# A nanobody against a conserved protein from Sulfolobus acidocaldarius

Target, a conserved protein from Sulfolobus acidocaldarius: MSIDKDFLLIQDMILAKTSIEKALLHVNSRNEKTVYSWVQRELSGFFRKYSKNKDLANDIIKIQECISKEDYICLKQQLLSTKKKIEDQIDLLYKSMYRRAS

Starting nanobody, numbered sequentially along the chain: QVQLVESGGGSVQAGGSLRLSCVASGDTSSVYRYGWFRQAPGKEREGVAALIPSDGKTYYADSVKGRFTVSLDNAKNTVYLQMNSLKPEDTALYYCAAIRIRRGSDGRYLFTAYWGQGTQVTVSA

Folding the sequences together gives this model.
Amino acid sequence: MSIDKDFLLIQDMILAKTSIEKALLHVNSRNEKTVYSWVQRELSGFFRKYSKNKDLANDIIKIQECISKEDYICLKQQLLSTKKKIEDQIDLLYKSMYRRAS
Amino acid sequence: QVQLVESGGGSVQAGGSLRLSCVASGDTSSVYRYGWFRQAPGKEREGVAALIPSDGKTYYADSVKGRFTVSLDNAKNTVYLQMNSLKPEDTALYYCAAIRIRRGSDGRYLFTAYWGQGTQVTVSA
Repeated sequence: MSIDKDFLLIQDMILAKTSIEKALLHVNSRNEKTVYSWVQRELSGFFRKYSKNKDLANDIIKIQECISKEDYICLKQQLLSTKKKIEDQIDLLYKSMYRRAS
Repeated sequence: QVQLVESGGGSVQAGGSLRLSCVASGDTSSVYRYGWFRQAPGKEREGVAALIPSDGKTYYADSVKGRFTVSLDNAKNTVYLQMNSLKPEDTALYYCAAIRIRRGSDGRYLFTAYWGQGTQVTVSA
């Protein structure tokens, strides 16, 4: 995989992480009546882009289930778990790029 | 913390040029890379260009390669995006990002993105 393609992939994954972080801000700041619609809107692009991604599709399904059930604790836990998975993937990709560039 | 302010957006006819500026302030010495992103109406935000301050290397999305140039003026802490041969498809809100990297105690690399508010670019046929 070329360094240019890896660099663009890291940018996409940082955008994905940003979306999750903004969703977590909604979880921490919105009242329980409106939080689920705010999170759904924030993550709509992330859901479309990664719904068939082998590593993230299951996390997306779980997030969508928490939203559907209006389960605050489920939603917060799944968002944190998804954020960590994205961070792990960025770390692995960066280490691969660093090894090739050194 | 890093703060970013974009400017230089505007309206231009197809074939024209614009130069966007992104002034960075705060702890800029720790910035691993600067990126330009854009979001067209009804579309997802996408990466456009990136620059690594430590070695000056640049990276471009295929859709802008050969037309856009990213550069950094270290003295002014300003990142530029020179946009030439503009097309209506380049119409978007353009964002600058500063990306910091740190290594956590568990050996993971952690990336933090700081975002500007964006500057509008409109390209008419």

All structures here were computed, and the effect of each replacement was likewise inferred from modelling rather than measured.

## The CDR loops along the target's helices

The first variant combined Y32W in CDR1 with Y59Q in CDR2. Tyr32 had packed against the target's Tyr94, and Tyr59 against its Ile3, Asp4 and Phe7. Predicted affinity was essentially unchanged, so the starting design remained the parent. Trp32 additionally reached Phe7, while Gln59 gave up Ile3.

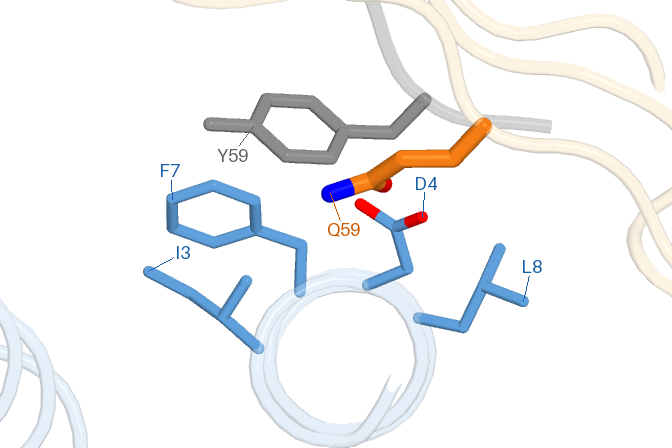
Y59Q near the target's Ile3, Asp4 and Phe7, with the old side chain gray, the new one orange and target residues blue. In every panel, a dashed line is a polar contact in that particular model; the text goes by what most predictions agree on, which may be fewer bonds.

I52K in CDR2 and I99W in CDR3 replaced isoleucines that rested on the target's Phe7 and Ile14, respectively. Predicted affinity fell sharply, and the parent was kept. No reliable complex emerged. A charge beside the Phe7 ring, or a bulky indole against Ile14, could have disrupted these nonpolar contacts.

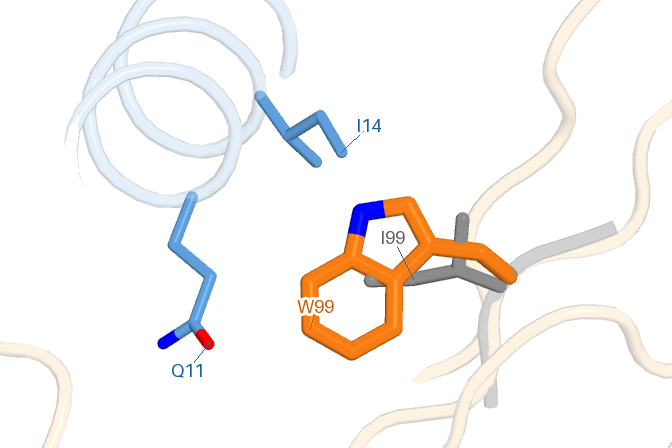
I99W, overlaid on the parent's pose, near the target's Gln11 and Ile14.

R108Y and Y109I altered neighbors in CDR3. Arg108 had formed salt bridges with the target's Glu87 and Asp88, lain against Asp91 and sat near the like-charged Lys84. Tyr109 had packed on the target's Tyr94 and Lys95, its backbone hydrogen-bonded to Asp91. The pair was computed to be strongly unfavorable and was dropped. The binder's placement became uncertain, perhaps because it lost both a charge suited to the acidic patch and a broad aromatic surface.

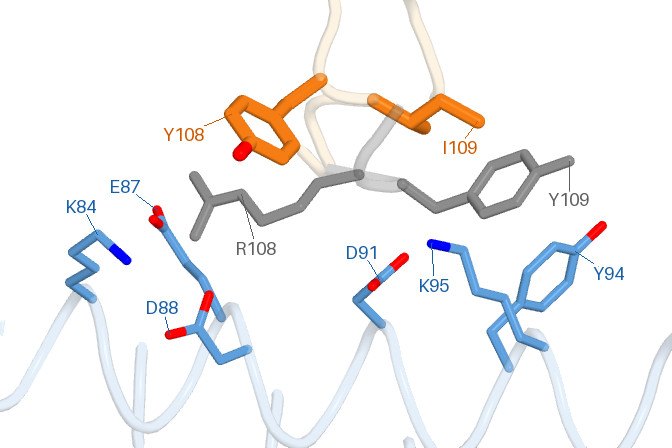
R108Y and Y109I, overlaid on the parent's pose, with the target's Glu87, Asp88, Asp91, Tyr94 and Lys95.

V31T in CDR1 and G104L in CDR3 changed residues with no persistent target contact. Predicted affinity increased, and this variant became the parent. Neither new residue engaged the target steadily either. However, the binder's Arg33 traded hydrogen bonds to the target's Phe7 backbone and Gln11 for packing and a hydrogen bond with Tyr94, which Tyr32 released. The binder's Phe111 also reached the target's Ile10. An indirect effect on loop shape is plausible, though the contacts do not establish it.

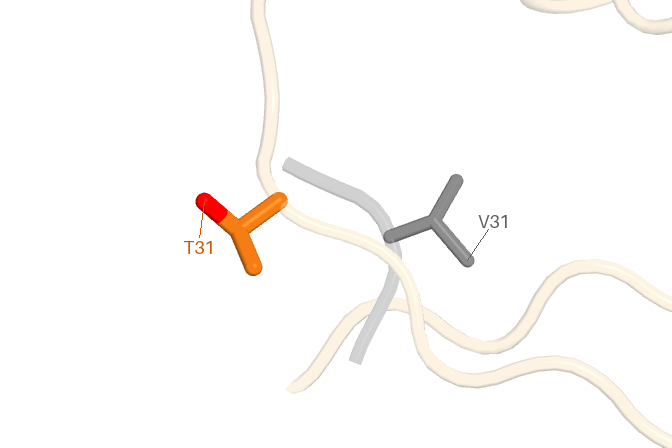
V31T, with no target residue close enough to be drawn.

Y34H was paired with Y59P. Tyr34 had only grazed the target's Gln11, while Tyr59 still covered Ile3, Asp4 and Phe7. Predicted affinity held about level, and the parent stayed. His34 made no lasting contact, and Pro59 kept Asp4 and Phe7. For a second time, the contact with Ile3 appeared dispensable.

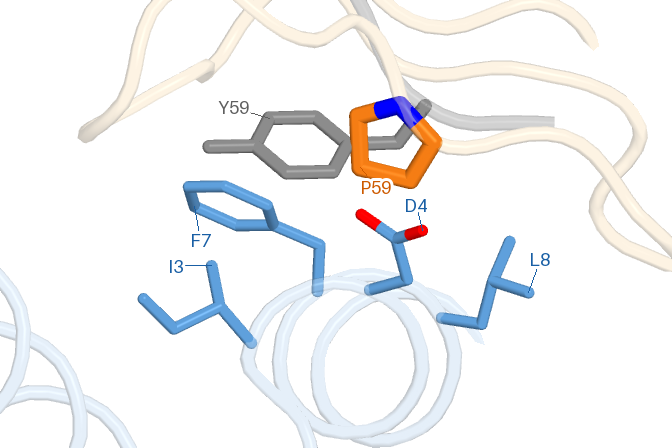
Y59P near the target's Ile3, Asp4 and Phe7.

Y59F removed the hydroxyl from that same tyrosine, and G107F added a ring to a CDR3 glycine whose backbone hydrogen-bonded to the target's Lys95. Together they were predicted to weaken binding greatly and were set aside. No dependable pose was found. Since position 59 had tolerated larger changes, suspicion fell on position 107, where the loop may need glycine's small size or flexibility.

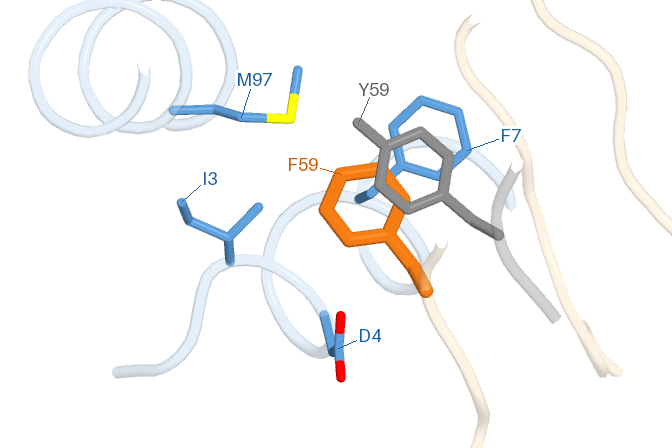
Y59F with the target's Ile3, Asp4, Phe7 and Met97.

## Around the target's Phe7, Gln11 and Tyr94

R33F in CDR1 came with S105G in CDR3. Arg33 had packed on the target's Phe7 and Tyr94 and hydrogen-bonded to the latter, whereas Ser105 had no regular partner. Predicted affinity rose, making this the new parent. Phe33 lay against Phe7 and Ile14, and the binder's Tyr32 regained Tyr94, although its Phe111 left Ile10 and Ile14. A phenyl ring probably suits this nonpolar patch better than a charged group, but Gly105, still out of contact, may also have contributed.

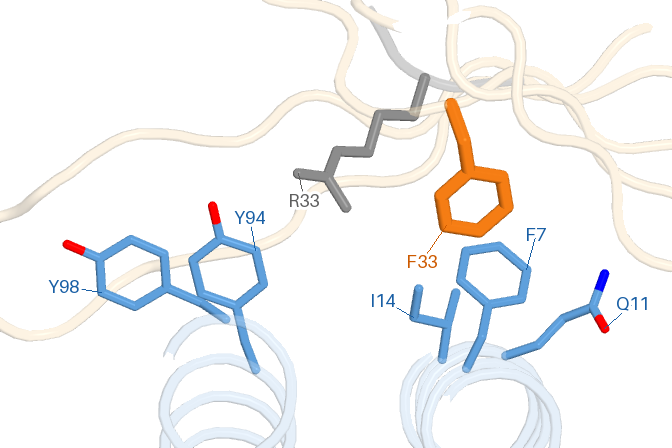
R33F among the target's Phe7, Gln11, Ile14 and Tyr94.

Y59T and F111L each replaced an aromatic residue. Tyr59 had contacted the target's Ile3, Asp4 and Phe7, and Phe111 had packed on its Ile90 and Tyr94, with a backbone hydrogen bond to Lys17. The combination was computed to be favorable and was carried forward. Thr59 kept Phe7 and hydrogen-bonded to Gln11, while Leu111 retained Lys17 and Ile90. Elsewhere, the binder's Tyr32 gained packing and a hydrogen bond with the target's Tyr98, and its Lys57 formed a salt bridge with Asp4. The smaller side chains may have let the loops settle into these polar contacts.

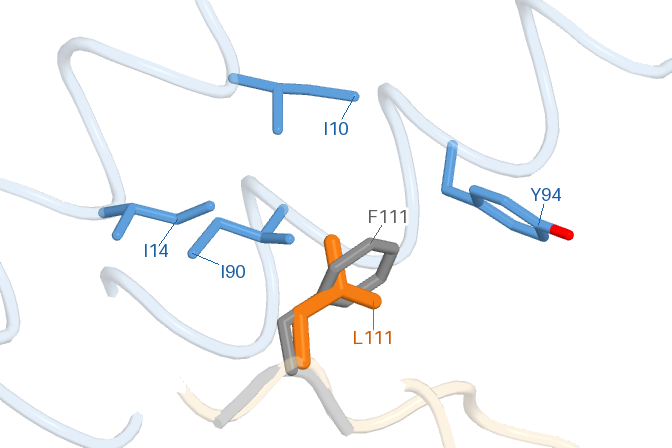
F111L with the target's Ile10, Ile14, Ile90 and Tyr94.

K57N replaced the lysine paired with the target's Asp4, and L110V shortened a CDR3 leucine lying on the target's Glu87. Predicted affinity decreased steeply, so the parent was retained. Asn57 had no stable contact, and Val110 only brushed the target's Lys17. The binder's Lys65 took over Asp4, and its Ala49 backbone bonded to Gln11, but the Tyr32–Tyr98 and Thr59–Gln11 interactions disappeared. The new bonds apparently could not make up for the losses.

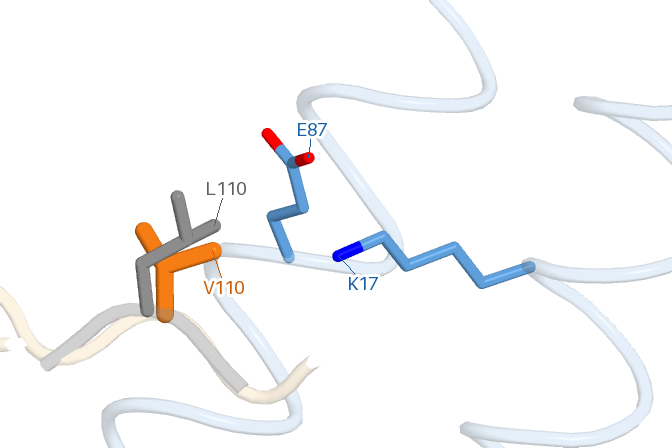
L110V near the target's Lys17 and Glu87.

Y32M and Y109M exchanged two tyrosines for methionines. Tyr32 had packed on the target's Phe7, Tyr94 and Tyr98, hydrogen-bonding to the last, and Tyr109 had engaged Asp91, Tyr94 and Lys95. This variant was predicted to weaken binding substantially and was not adopted. Both methionines still reached Tyr94, but Met32 lost Tyr98, Met109 lost Lys95, and the binder's Thr59 no longer bonded to Gln11. Flexible thioethers were probably poor substitutes for flat rings bearing hydroxyls.

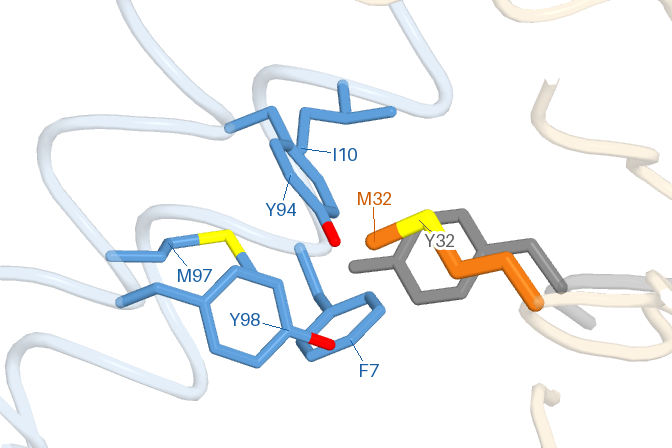
Y32M near the target's Phe7, Tyr94 and Tyr98.

F33L and I99S reduced two side chains that shared the target's Ile14, with Phe33 also touching Phe7 and Gln11. A large fall in predicted affinity followed, and the parent stood. Modelling gave no trustworthy arrangement, possibly because too little nonpolar surface remained to cover Ile14.

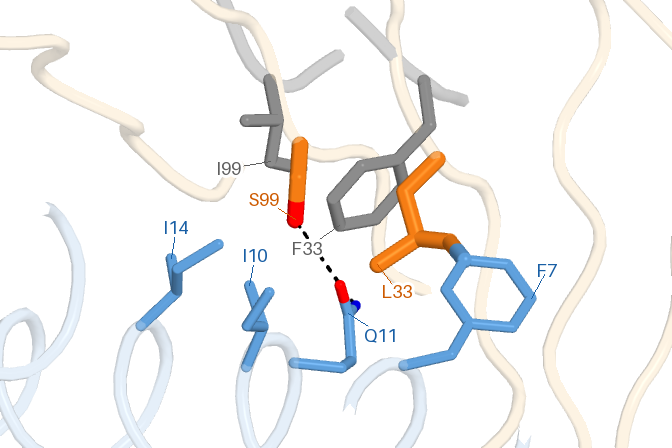
F33L and I99S with the target's Phe7, Ile10, Gln11 and Ile14.

## CDR3 and the target's Asp88 to Lys95

T59L was combined with R108H. Thr59 had touched the target's Phe7 and bonded to Gln11, while Arg108 had paired with Asp88 and packed on Asp91. Predicted affinity decreased, and neither replacement was kept. Leu59 contacted Asp4 and Phe7 without the hydrogen bond, and His108 retained only Asp91. Histidine, shorter and mostly neutral, is likely a weaker partner for an acidic patch, although either lost interaction could have mattered.

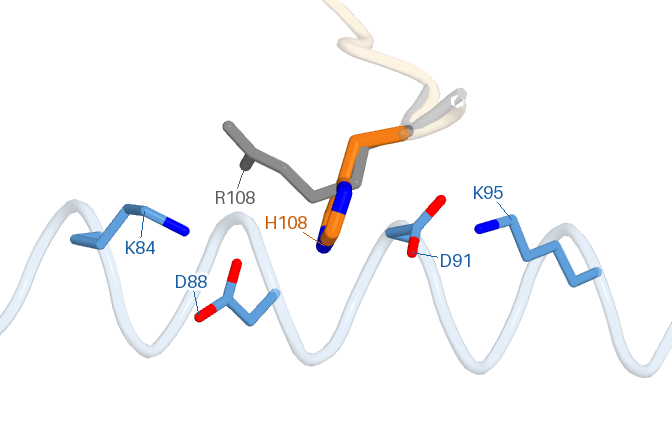
R108H near the target's Lys84, Asp88 and Asp91.

L111W and A113Q enlarged two CDR3 residues. Leu111 had packed on the target's Ile90 and bonded through its backbone to Lys17, and Ala113 had lightly touched Ile14 and Thr18. The result was computed to be highly unfavorable, leaving the parent in place. No convincing pose remained, which may reflect crowding against the target's helices.

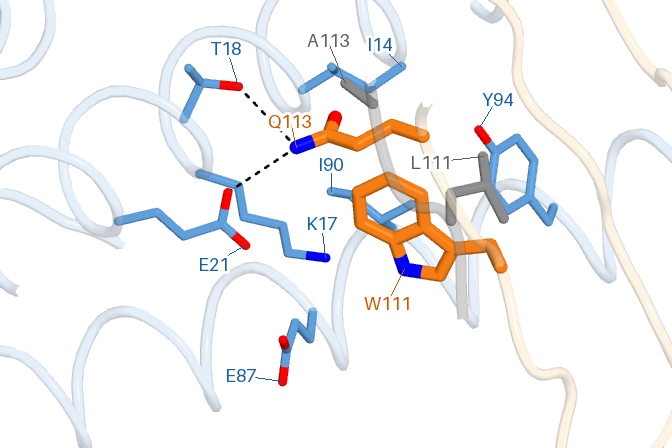
L111W and A113Q with the target's Ile14, Lys17, Thr18 and Ile90.

T59F and L111Y put rings back at two positions, where Thr59 had met the target's Phe7 and Gln11, and Leu111 its Lys17 and Ile90. Predicted affinity fell markedly, and the variant was discarded. Its binding mode was unresolved. Earlier parents had accommodated Tyr59 and Phe111, so bulk alone was an incomplete explanation. The hydroxyl may have been ill placed at 111, or missed at 59.

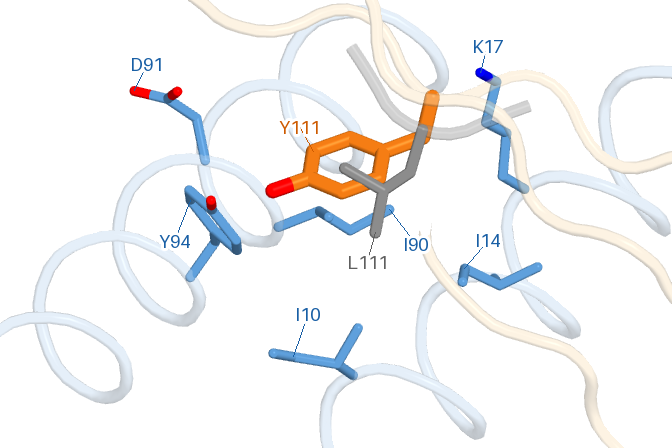
L111Y near the target's Ile14, Lys17, Ile90 and Tyr94.

G107N and Y109K replaced the residues whose backbones bonded to the target's Lys95 and Asp91, with Tyr109 also packing on Tyr94 and Lys95. They were predicted to weaken binding severely, and the parent was unchanged. The complex could not be modelled with confidence. Asn107 may have strained the loop, while Lys109 removed a ring and could have brought a like charge near Lys95.

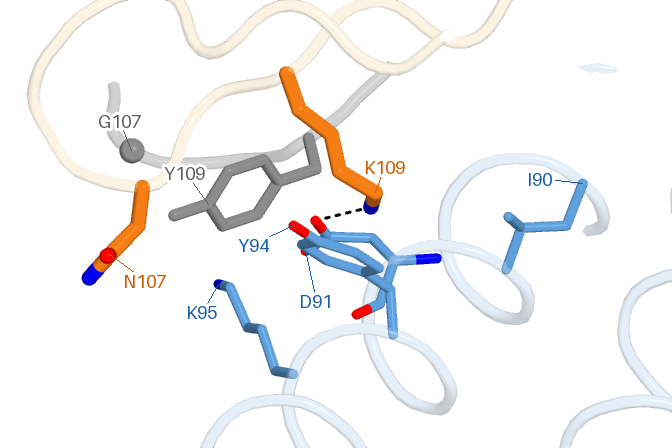
G107N and Y109K with the target's Asp91, Tyr94 and Lys95.

## The CDR1 and CDR2 contacts with Phe7

A50F and I52L changed two CDR2 residues that both lay against the target's Phe7. Predicted affinity decreased greatly, and the pair was left behind. Both new residues still touched Phe7, and Phe50 added Gln11, but the binder's Tyr32 lost the target's Phe7 and Tyr98. Extra bulk or altered branching may have displaced CDR1, so a local gain in contact came at a wider cost.

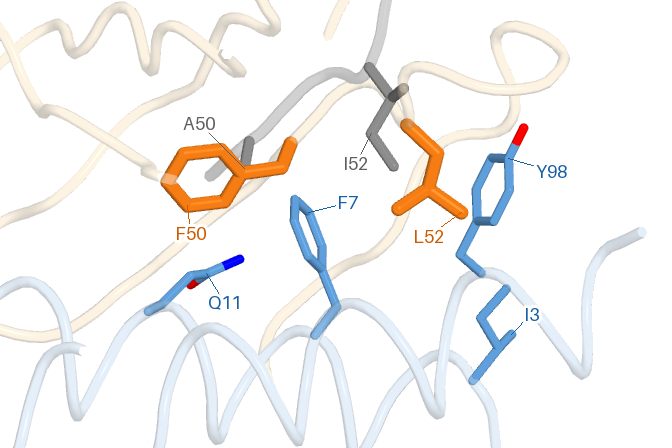
A50F and I52L near the target's Phe7, Gln11 and Tyr98.

F33R restored the original arginine where Phe33 had packed on the target's Phe7, Gln11 and Ile14, while G107S replaced the glycine bonded to its Lys95. This pair was computed to be very unfavorable and was not retained. No credible pose was obtained. Arg33 had been compatible with earlier parents, so the loss of glycine may have mattered more, although Gly107 was never replaced alone.

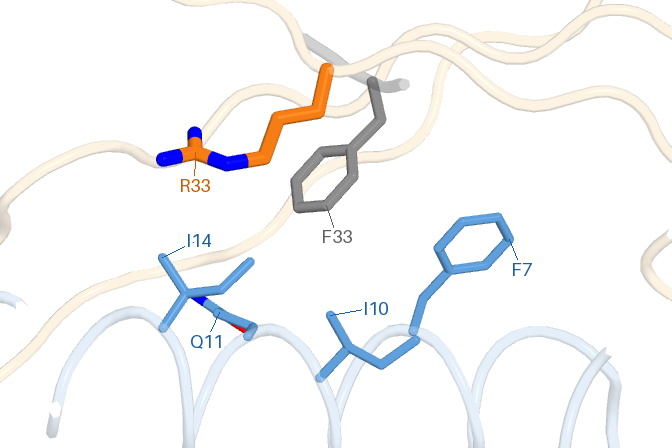
F33R with the target's Phe7, Ile10, Gln11 and Ile14.

## What this target wants from a binder

The best design carried V31T, R33F, Y59T, G104L, S105G and F111L. Its interface was modelled confidently, and its predicted affinity was far above that of the start.

Final nanobody: QVQLVESGGGSVQAGGSLRLSCVASGDTSSTYFYGWFRQAPGKEREGVAALIPSDGKTTYADSVKGRFTVSLDNAKNTVYLQMNSLKPEDTALYYCAAIRIRRLGDGRYLLTAYWGQGTQVTVSA

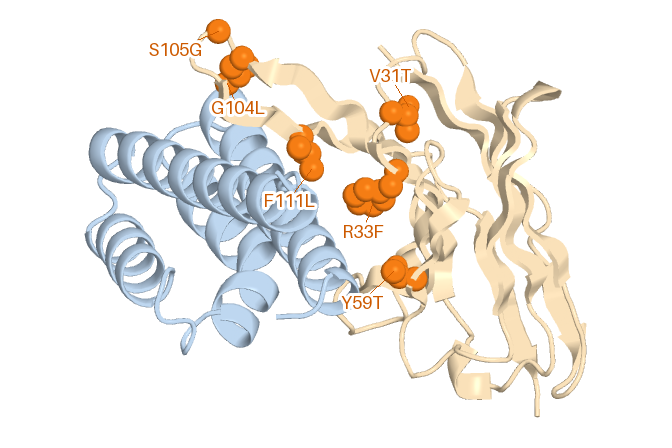
The whole final complex, with the target pale blue, the binder pale orange and side chains differing from the start shown as orange spheres.

Because replacements came in pairs, each preference is an inference. The predictions favor nonpolar cover for the target's Phe7 and Ile14, supplied by the binder's Phe33, small Ala50, and branched Ile52 and Ile99. They favor aromatic residues at binder positions 32 and 109, against the target's Tyr94, Tyr98 and Lys95, and a moderately sized Leu111 against its Ile90.

Among polar contacts, the models favor the binder's Lys57 opposite the target's Asp4, Arg108 opposite Asp88, and Thr59 bonding to Gln11, though position 59 tolerated several residues. The framework's Phe37, Arg45 and Trp115 packed on the target's Leu15, and its Glu44 paired with Arg48, but these positions went untested.

The predictions argue against replacing the binder's Gly107, shortening Leu110, adding charge or bulk at its nonpolar contacts with Phe7 and Ile14, or placing tryptophan or tyrosine at 111. They also suggest watching the whole interface, since a replacement could alter contacts well beyond its own position.